# Tuning a minibinder against a Burkholderia inclusion body protein

Our target is the inclusion body protein from Burkholderia dolosa.

Target sequence: MSDNFRPSIIDVAILVDAPRIKYYYGANHAKDNVNFSDYVGVGNNGDGGSFIYMVTTWRDAQNEGGSELSIYGEVRNKIRWRMRSLSMGGIADAMSRNEPPVAFQAAIRGFVFSGGDAYKEYITTPVKKTETVKSWGFDQNGNLVQQDINDTYWESEVIKPGFGNQNNQRVNITYHTPFNILCNCQDCNDGTHGGGGGGGNGCGGYTYDPFIVTQG

Starting minibinder: MIRFRVITSDEPDQLFAEEVLRTLEEIAFIFPVENEEERAKKIIKVFKKIMKGRVKDYKLIVEDEDE

Predicted complex (target, then binder):
């Protein structure tokens, strides 16, 4: 096969240890759904890891497994971000404290780019998309069944390489990704620690800063 | 077939490490990879990166079953 062929889609999975973020940074009452000015930055004070782990299908990337993944995208590549909470850590932590286990979810709220609109020369604005896809499973009688599930992701397309094609010039696009941690814990439902957090439900609003690099 | 197991020093770390390992295995099936060894190398690399500083004492066991 041609080594020049590249997949048109770059999938990025953002794995969030939501229980650890909640317990380390605390719940909060972030409310700014426009500028996300009151979202709490994770990893900001040199306190160790952000508890966010980025994994990609794309072979041309750096810092996979950490929170500052760099994707080296080319024109016509579509970048798709999906966020998923690591829920078993929260269950284990609750058990170690003799507390009821709580399921955690994490969801992207948007993208905020450094330099205002400068990114628009190189990538389209990420937009949230939902697709219905088929998923296999077993029903309560053990029969193999296929059912529709929703696949939700944020998508951007690389529309221009960096400066010229000489020496593979690159443009580094820095951004942060506001997200909410959602849980059905008693404290969040009762408003005991943060009163329902950002977005109306859950443990709060948080953000972190990965990278996109466009290249030719 | 290459299979993975992880052993840690306590139950909270065990549950976390197992979830990470299973999640990485799910993600690795979307790679355009030609062989099992390349997929396994990626899982091992990323798993170790995630465990670094988060789970101090673990042993990742890689088993290659006969085909």
């Amino acid at each position: 096969m041609s080594d020049n062929f590249r997949p048109s889609i770059i999938d990025v999975a953002i794995l969030v240890d939501a229980p650890r973020i909640k317990y380390y940074y605390g719940a909060n009452h972030a409310k700014d759904n426009v500028n996300f000015s009151d979202y709490v930055g994770v990893g900001n004070n040199g306190d160790g890891g952000s508890f966010i782990y980025m994994v990609t299908t794309w072979r041309d990337a750096q810092n996979e497994g950490g929170s500052e993944l760099s994707i080296y995208g080319e024109v016509r590549n579509k970048i798709r971000w999906r966020m998923r909470s690591l829920s078993m850590g929260g269950i284990a932590d609750a058990m170690s404290r003799n507390e009821p286990p709580v399921a955690f979810q994490a969801a992207i709220r948007g993208f905020v780019f450094s330099g205002g609109d400068a990114y628009k020369e190189y990538i389209t604005t990420p937009v949230k998309k939902t697709e219905t896809v088929k998923s296999w499973g077993f029903d309560q009688n053990g029969n193999l069944v296929q059912q529709d599930i929703n696949d939700t992701y944020w998508e951007s397309e690389v529309i221009k390489p960096g400066f010229g094609n000489q020496n593979n010039q690159r443009v580094n696009i820095t951004y942060h990704t506001p997200f909410n941690i959602l849980c059905n814990c008693q404290d969040c439902n009762d408003g005991t620690h943060g009163g329902g957090g950002g977005g109306g439900n859950g443990c709060g609003g948080y953000t972190y800063d990965p990278f996109i690099v466009t290249q030719g | 077939m290459i299979r993975f197991r992880v052993i840690t020093s306590d139950e909270p770390d065990q549950l976390f490490a197992e979830e990470v390992l299973r999640t990485l295995e799910e993600i690795a099936f979307i790679f355009p990879v030609e062989n099992e060894e390349e997929r396994a190398k990626k899982i091992i690399k990323v798993f170790k990166k995630i465990m670094k500083g988060r789970v101090k004492d673990y042993k990742l066991i890689v088993e290659d079953e006969d085909e």

Every structure and outcome here is a computer prediction, and none has been checked by experiment.

## 1. E11R, T23E, L24D

We begin in the binder's first helix, where Glu11 has no steady partner, Thr23 rests on target Leu15, and Leu24 on target Val55. With these three swaps, predicted binding is sharply reduced.

No reliable bound arrangement emerges. Two acids facing hydrophobic side chains are a likely cause, since burying a charge means stripping away its water. We keep the starting design.

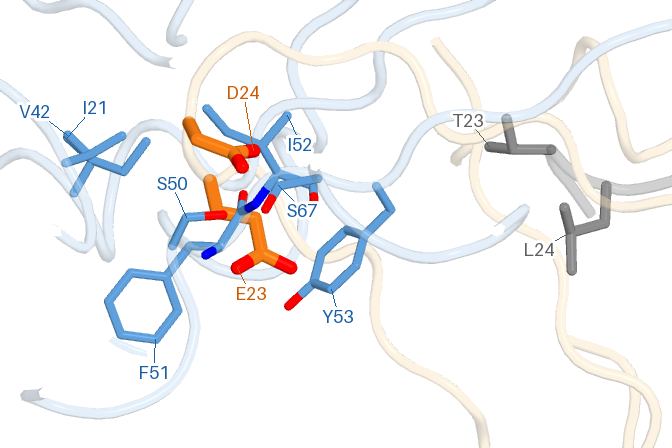
T23E and L24D overlaid on the earlier pose near target Ile52, Tyr53 and Ser67, with old side chains gray, new ones orange and target residues blue. Throughout, dashed lines are the polar contacts of just the one model drawn; the text goes by what most predictions agree on, which may be fewer bonds.

## 2. I7E, P12A, I30L

Binder Ile7 sits on a strand, clear of the target. In the first helix, Pro12 leans on target Ala92 and Ile30 on target Thr57. Predicted binding is improved, so all three swaps enter our running best, the incumbent.

The contacts don't explain the gain. Glu7 touches nothing steadily, Ala12 brushes target Gly89, Ala92 and Asp93, and Leu30 grazes target Thr57.

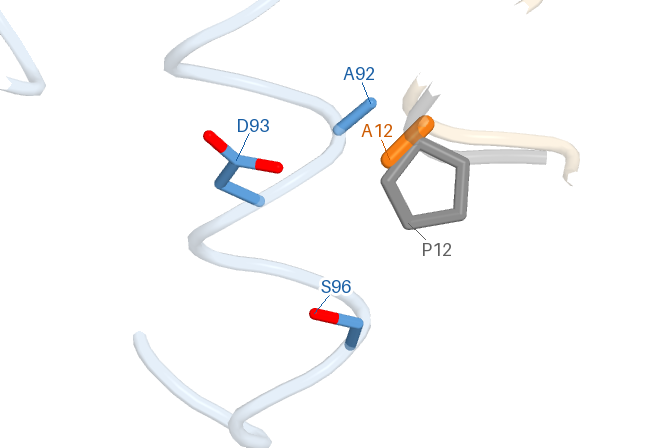
P12A beside target Ala92, Asp93 and Ser96.

## 3. L15I, F16L, E19K, R54L

Binder Leu15 lies against target Met88 and Ala92, and Phe16 against target Tyr53 and Leu86. Binder Glu19 hydrogen-bonds to the backbone of target Ser87 and Met88, while Arg54, in the second helix, forms a salt bridge with target Asp17. The predicted effect is strongly negative.

The variant finds no convincing placement. Lysine cannot accept hydrogen bonds as glutamate does, which may matter, but the other swaps are suspects too.

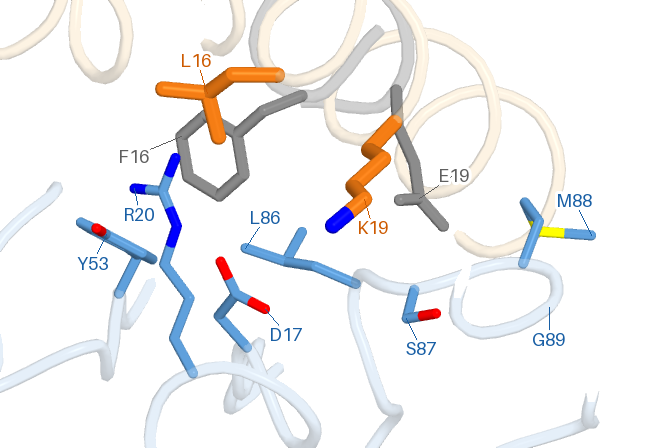
E19K and F16L near target Tyr53, Leu86, Ser87 and Met88.

## 4. L15Y, F16Y, F29M

Now tyrosines replace binder Leu15, on target Met88 and Ala92, and Phe16, on target Tyr53 and Leu86. Binder Phe29 has no regular contact. Predicted binding is much weaker.

The binder shifts. Its Tyr15 meets target Gly90 and Ile91, Tyr16 hydrogen-bonds to target Asp17, and Glu19 loses its hold on the backbone of target Ser87. The new bond probably cannot repay the disturbed packing.

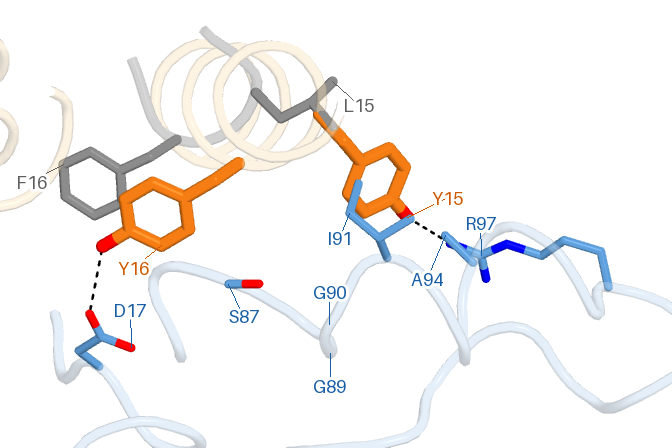
F16Y and L15Y with target Asp17, Ser87, Gly90 and Ile91.

## 5. A12E, L15E, T23L, F29L

Binder Ala12 and Leu15 both face target Ala92, Thr23 touches target Leu15, and Phe29 is free. This set is predicted to be very harmful.

Both new glutamates merely skim target Ile91, and acids plausibly suit that nonpolar patch poorly. Binder Leu23 finds target Leu86, but the pose moves and binder Arg54 loses its bridge to target Asp17.

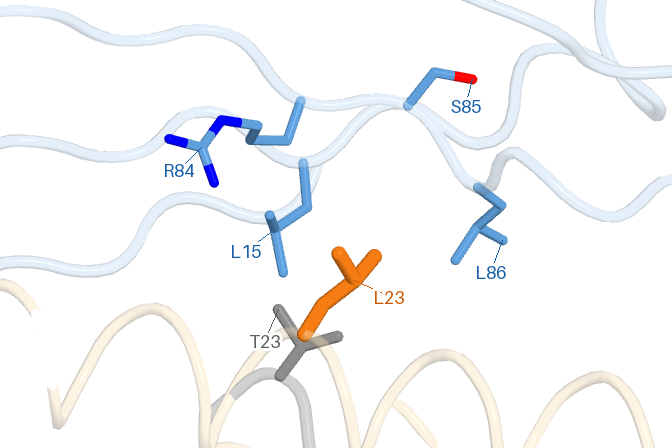
T23L among target Leu15, Arg84, Ser85 and Leu86.

## 6. E11Q, F29Q, F31L

These binder residues are lightly engaged at most. Glu11 brushes target Met95, Phe29 has no partner, and Phe31, in the loop after the first helix, skims target Val55 through Thr57. Predicted binding drops steeply.

Binder Leu31 settles on target Thr57, but as the pose shifts, binder Phe16 leaves target Tyr53 and Ile50 leaves target Gly65. The cost may therefore lie far from the swaps themselves.

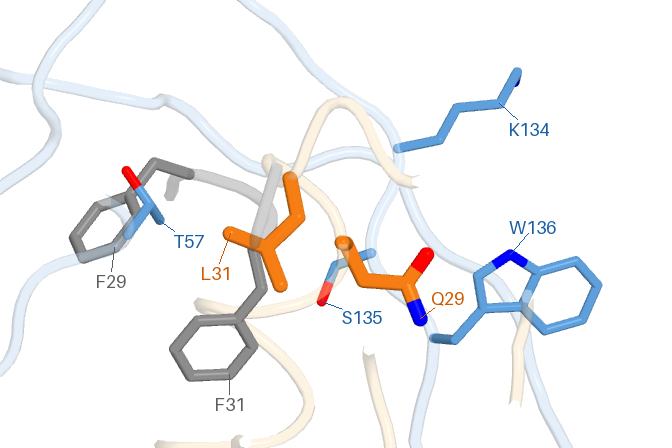
F31L and F29Q near target Thr57, Ser135 and Trp136, with the old binder overlaid on the new pose.

## 7. L15R, P32F, K42R

Binder Leu15 covers target Met88 and Ala92, and Pro32 sits on target Thr57. From the second helix, Lys42 bonds to target Glu64 and the backbone of Thr56. The result is far weaker predicted binding.

Binder Phe32 and Arg42 preserve their predecessors' contacts, whereas Arg15 only grazes target Gly89. Suspicion falls on the charge at position 15, though this step doesn't isolate it.

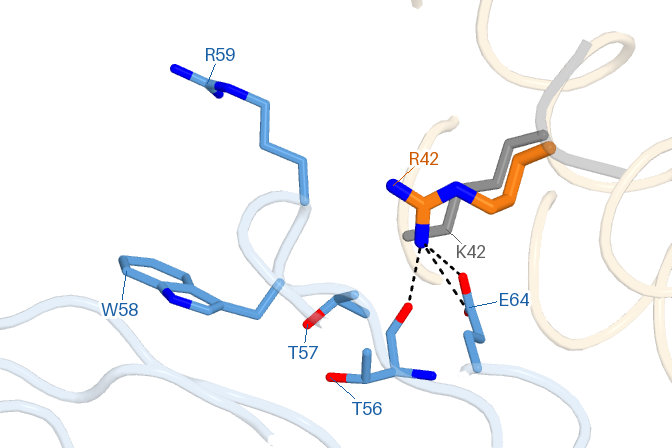
K42R with target Thr56 and Glu64.

## 8. L15R, F29V, F31W, R54W

Arginine again replaces binder Leu15 over target Met88 and Ala92. The other swaps affect the unengaged Phe29, Phe31 near target Thr57, and Arg54, partner of target Asp17. Predicted binding is greatly reduced.

We get no trustworthy complex to inspect. The charge at 15 and the two bulky tryptophans are all plausible causes.

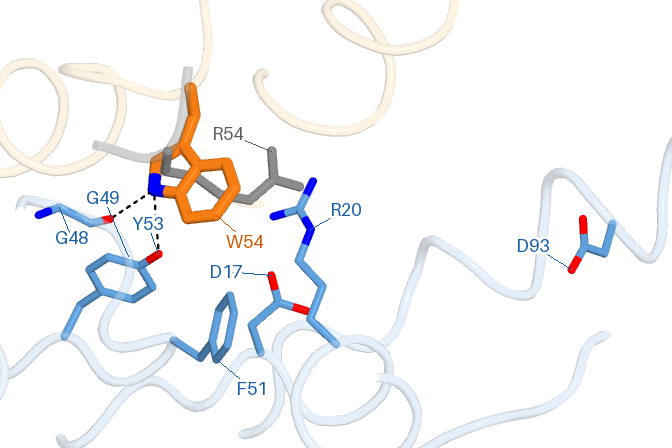
R54W near target Asp17, Arg20 and Tyr53.

## 9. A28L, F31M, R54G

Binder Ala28 makes no steady contact, and Phe31 just reaches target Val55 through Thr57. Binder Arg54 pairs with target Asp17 but also lies near the like-charged target Arg20. The predicted effect is positive, and this becomes the incumbent.

In a shifted pose, binder Met31 nestles against target Asp11, Val12, Ala13, Thr56 and Thr57. A flexible chain may fit here better than a rigid ring. Binder Leu28 brushes target Val55 and Thr57, while Gly54 gives up the salt bridge, so the design can do without it.

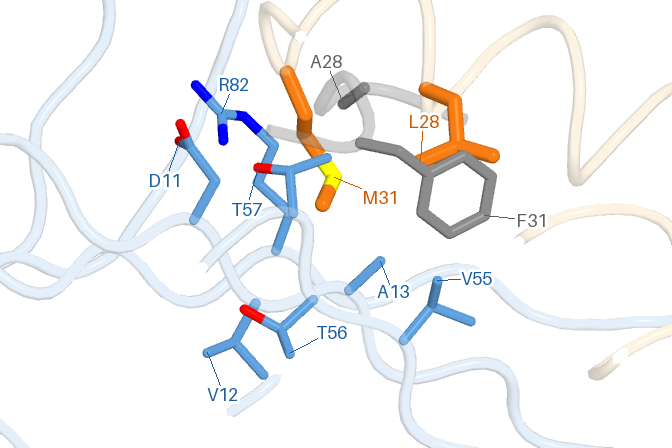
F31M and A28L near target Asp11, Val12, Ala13 and Thr57, with the old binder overlaid on the new pose.

## 10. T8A, L15E, I27V, N35D

Binder Thr8 and Asn35 are loop residues without partners. Leu15 now lightly touches target Met88, Ile91 and Met95, and Ile27 lies on target Ala13, Arg82 and Arg84. Predicted binding is weaker.

Binder Val27 loses target Arg82, Glu15 only skims target Ile91, and nearby binder Glu11 and Ala12 lose their packing. Charge at 15 again looks like a reasonable suspect.

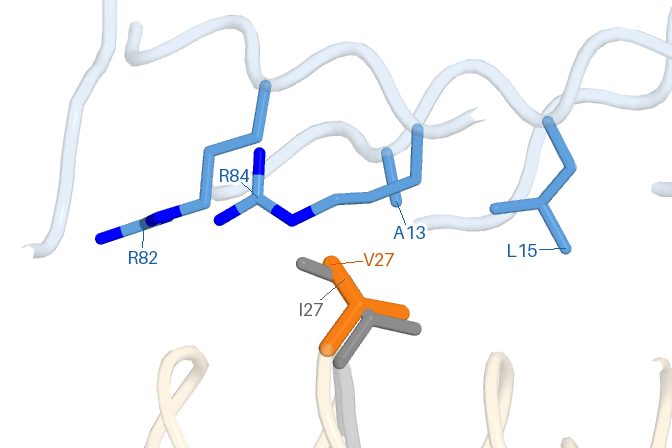
I27V with target Ala13, Arg82 and Arg84.

## 11. V20I, P32D, K45L, I50G

Binder Val20 contacts target Leu86, and Pro32 brushes target Asp11 and Thr57. In the second helix, Lys45 bridges to target Glu64 and Ile50 rests on target Tyr53. Together the swaps are predicted to be harmful.

Binder Ile20 keeps its partner, but Asp32 has none. Leu45 packs without a salt bridge, and Gly50 scarcely reaches target Tyr53. Glycine removes hydrophobic surface and tends to loosen helices, so it may contribute.

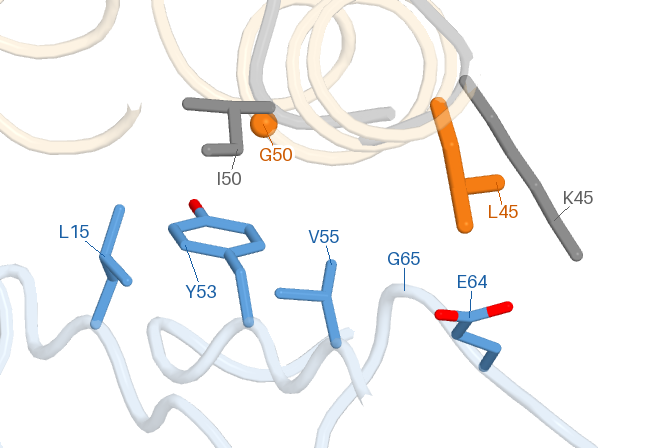
K45L and I50G near target Tyr53, Glu64 and Gly65.

## 12. F16I, E19D, M31Q

Binder Phe16 covers target Leu86, Met88 and Gly89. Glu19 holds the backbone of target Ser87 and Met88, and Met31 occupies the site between target Ala13 and Thr57. Predicted binding is reduced by a wide margin.

Binder Asp19 keeps only the bond to target Ser87, perhaps because it is a carbon shorter. Binder Ile16 leaves target Leu86, and Gln31 moves out to target Ile9 and Asp11. Any of these losses could matter.

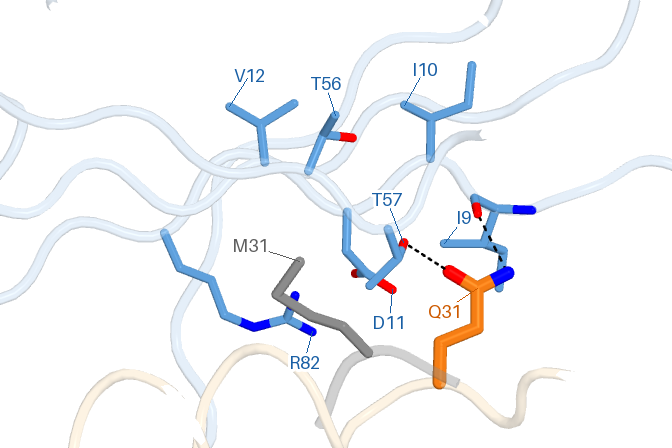
M31Q near target Ile9, Asp11, Val12 and Thr57.

## 13. L15V, E19Q, I27L

These swaps are chemically conservative. Binder Leu15 grazes target Met88, Ile91 and Met95, Glu19 bonds to the backbone of target Ser87 and Met88, and Ile27 contacts target Ala13, Arg82 and Arg84. The predicted effect is negative.

Binder Val15 and Leu27 both pack against the target. Gln19, however, trades the backbone bond at target Ser87 for one to its side chain, and binder Phe16 slips off target Leu86. The site may prefer glutamate's two accepting oxygens.

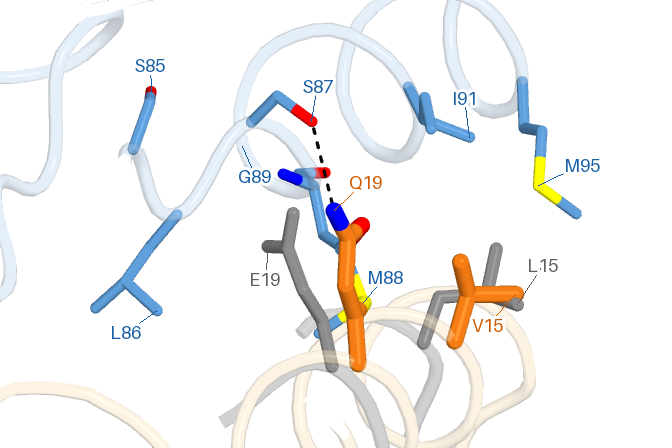
E19Q and L15V with target Ser87, Met88 and Met95.

## 14. E11R, F16L, K45V, V46K

Binder Glu11 lies on target Met95, and Phe16 on target Leu86, Met88 and Gly89. Binder Lys45 pairs with target Glu64, and Val46 touches target Val55. Predicted binding is far weaker.

No dependable pose results. Losing the ring at 16 is a candidate cause, as is placing a lysine against the hydrophobic target Val55.

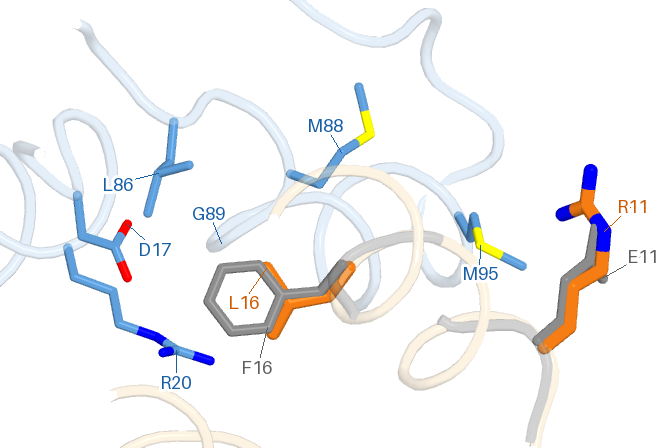
F16L and E11R overlaid on the earlier pose near target Leu86, Met88 and Met95.

## 15. E11P, L15A, V46T

Once more we change binder Glu11, on target Met95, and Val46, on target Val55, along with the lightly engaged Leu15 near target Ile91. Predicted binding is essentially unchanged, and the incumbent stays.

Binder Ala15 packs against target Ile91, and Thr46, shaped much like valine, retains target Val55. Binder Phe16 exchanges its partners for target Ser87 at no apparent net cost. In this pose, position 15 seems not to need bulk.

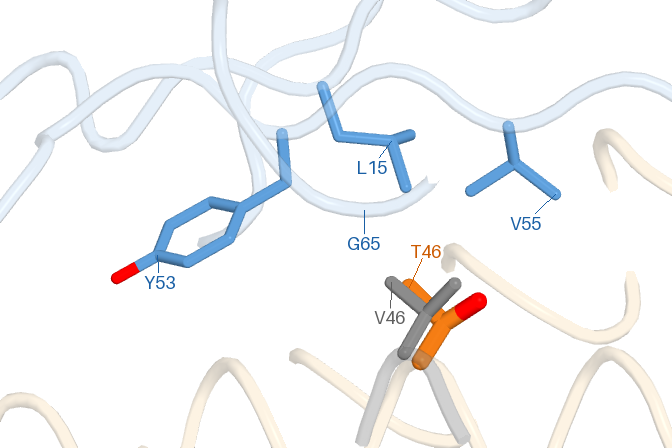
V46T near target Tyr53, Val55 and Gly65.

## 16. I27V, V46T, G53N, G54R

Binder Ile27 sits on target Ala13, Arg82 and Arg84, and Val46 on target Val55. Gly53 and Gly54, in the second helix, have no steady contacts. These swaps are predicted to be helpful, and all four join the incumbent.

Binder Asn53 hydrogen-bonds to target Tyr53 and, through its own backbone, to target Arg20. Binder Arg54 restores the bridge to target Asp17. Val27 keeps its partners, while Thr46 makes only light contact. The new polar bonds are the likeliest source of the gain, and replacing the glycines may also steady the helix.

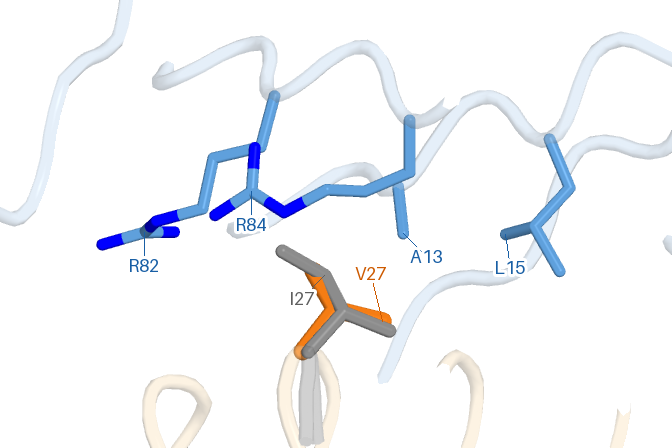
I27V against target Ala13, Arg82 and Arg84.

## 17. E19N, V27W, F29E

Binder Glu19 grips target Ser87 and Met88, Val27 rests on target Ala13, Arg82 and Arg84, and Phe29 brushes target Lys134. Predicted binding is heavily reduced.

Binder Asn19 loses the hydrogen bonds, and Glu29 touches nothing. Trp27 spreads from target Asp11 to Thr57, where binder Met31 had been sitting, and the pose shifts. Crowding and the lost bonds probably outweigh that extra contact.

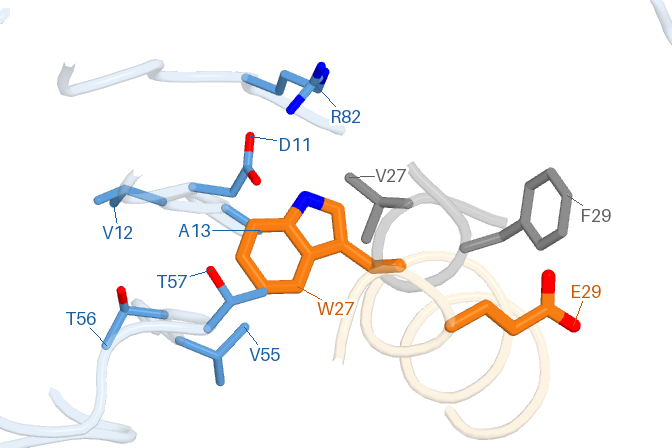
V27W and F29E near target Asp11, Ala13, Val55 and Thr57.

## What this target wants

The best design comes from step 16. Its modelled interface is confident, and its predicted binding is much stronger than at the start.

Final sequence: MIRFRVETSDEADQLFAEEVLRTLEEVLFLMPVENEEERAKKIIKTFKKIMKNRVKDYKLIVEDEDE

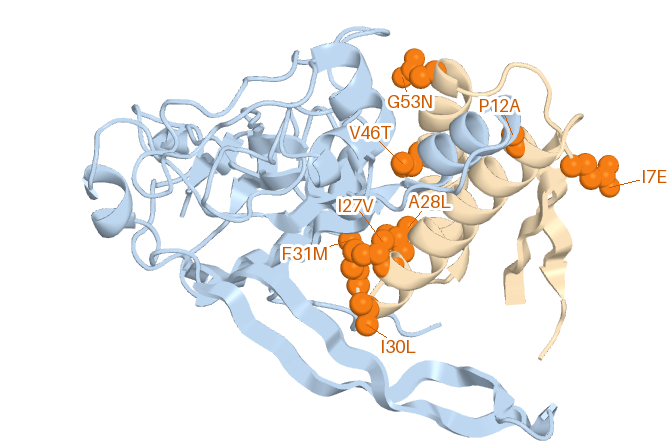
The final complex, with the target pale blue, the binder pale orange and side chains that differ from the start as orange spheres.

Because swaps always came in groups, our lessons about single positions are inferences. Along the first helix, the predictions favor binder Glu19 bonded to the backbone of target Ser87 and Met88, with Phe16 and Val20 on target Leu86. Every variant that replaced Phe16 or Glu19 had weaker predicted binding. They also favor uncharged binder residues at 23 and 24 over target Leu15, and valine or isoleucine at 27 against target Ala13, Arg82 and Arg84. In the following loop, they favor a flexible methionine at 31, between target Ala13 and Thr57.

On the second helix, the favored arrangement has binder Lys42 pairing with target Glu64, hydrophobic Ile50 on target Tyr53 and Leu86, and Asn53 bonding to target Tyr53. Binder Arg54 adds a bridge to target Asp17, though it appears optional.

The predictions argue against charges at binder positions 12, 15, 23, 24 and 46, against shortening or neutralizing Glu19, and against tryptophan at 27, 31 or 54.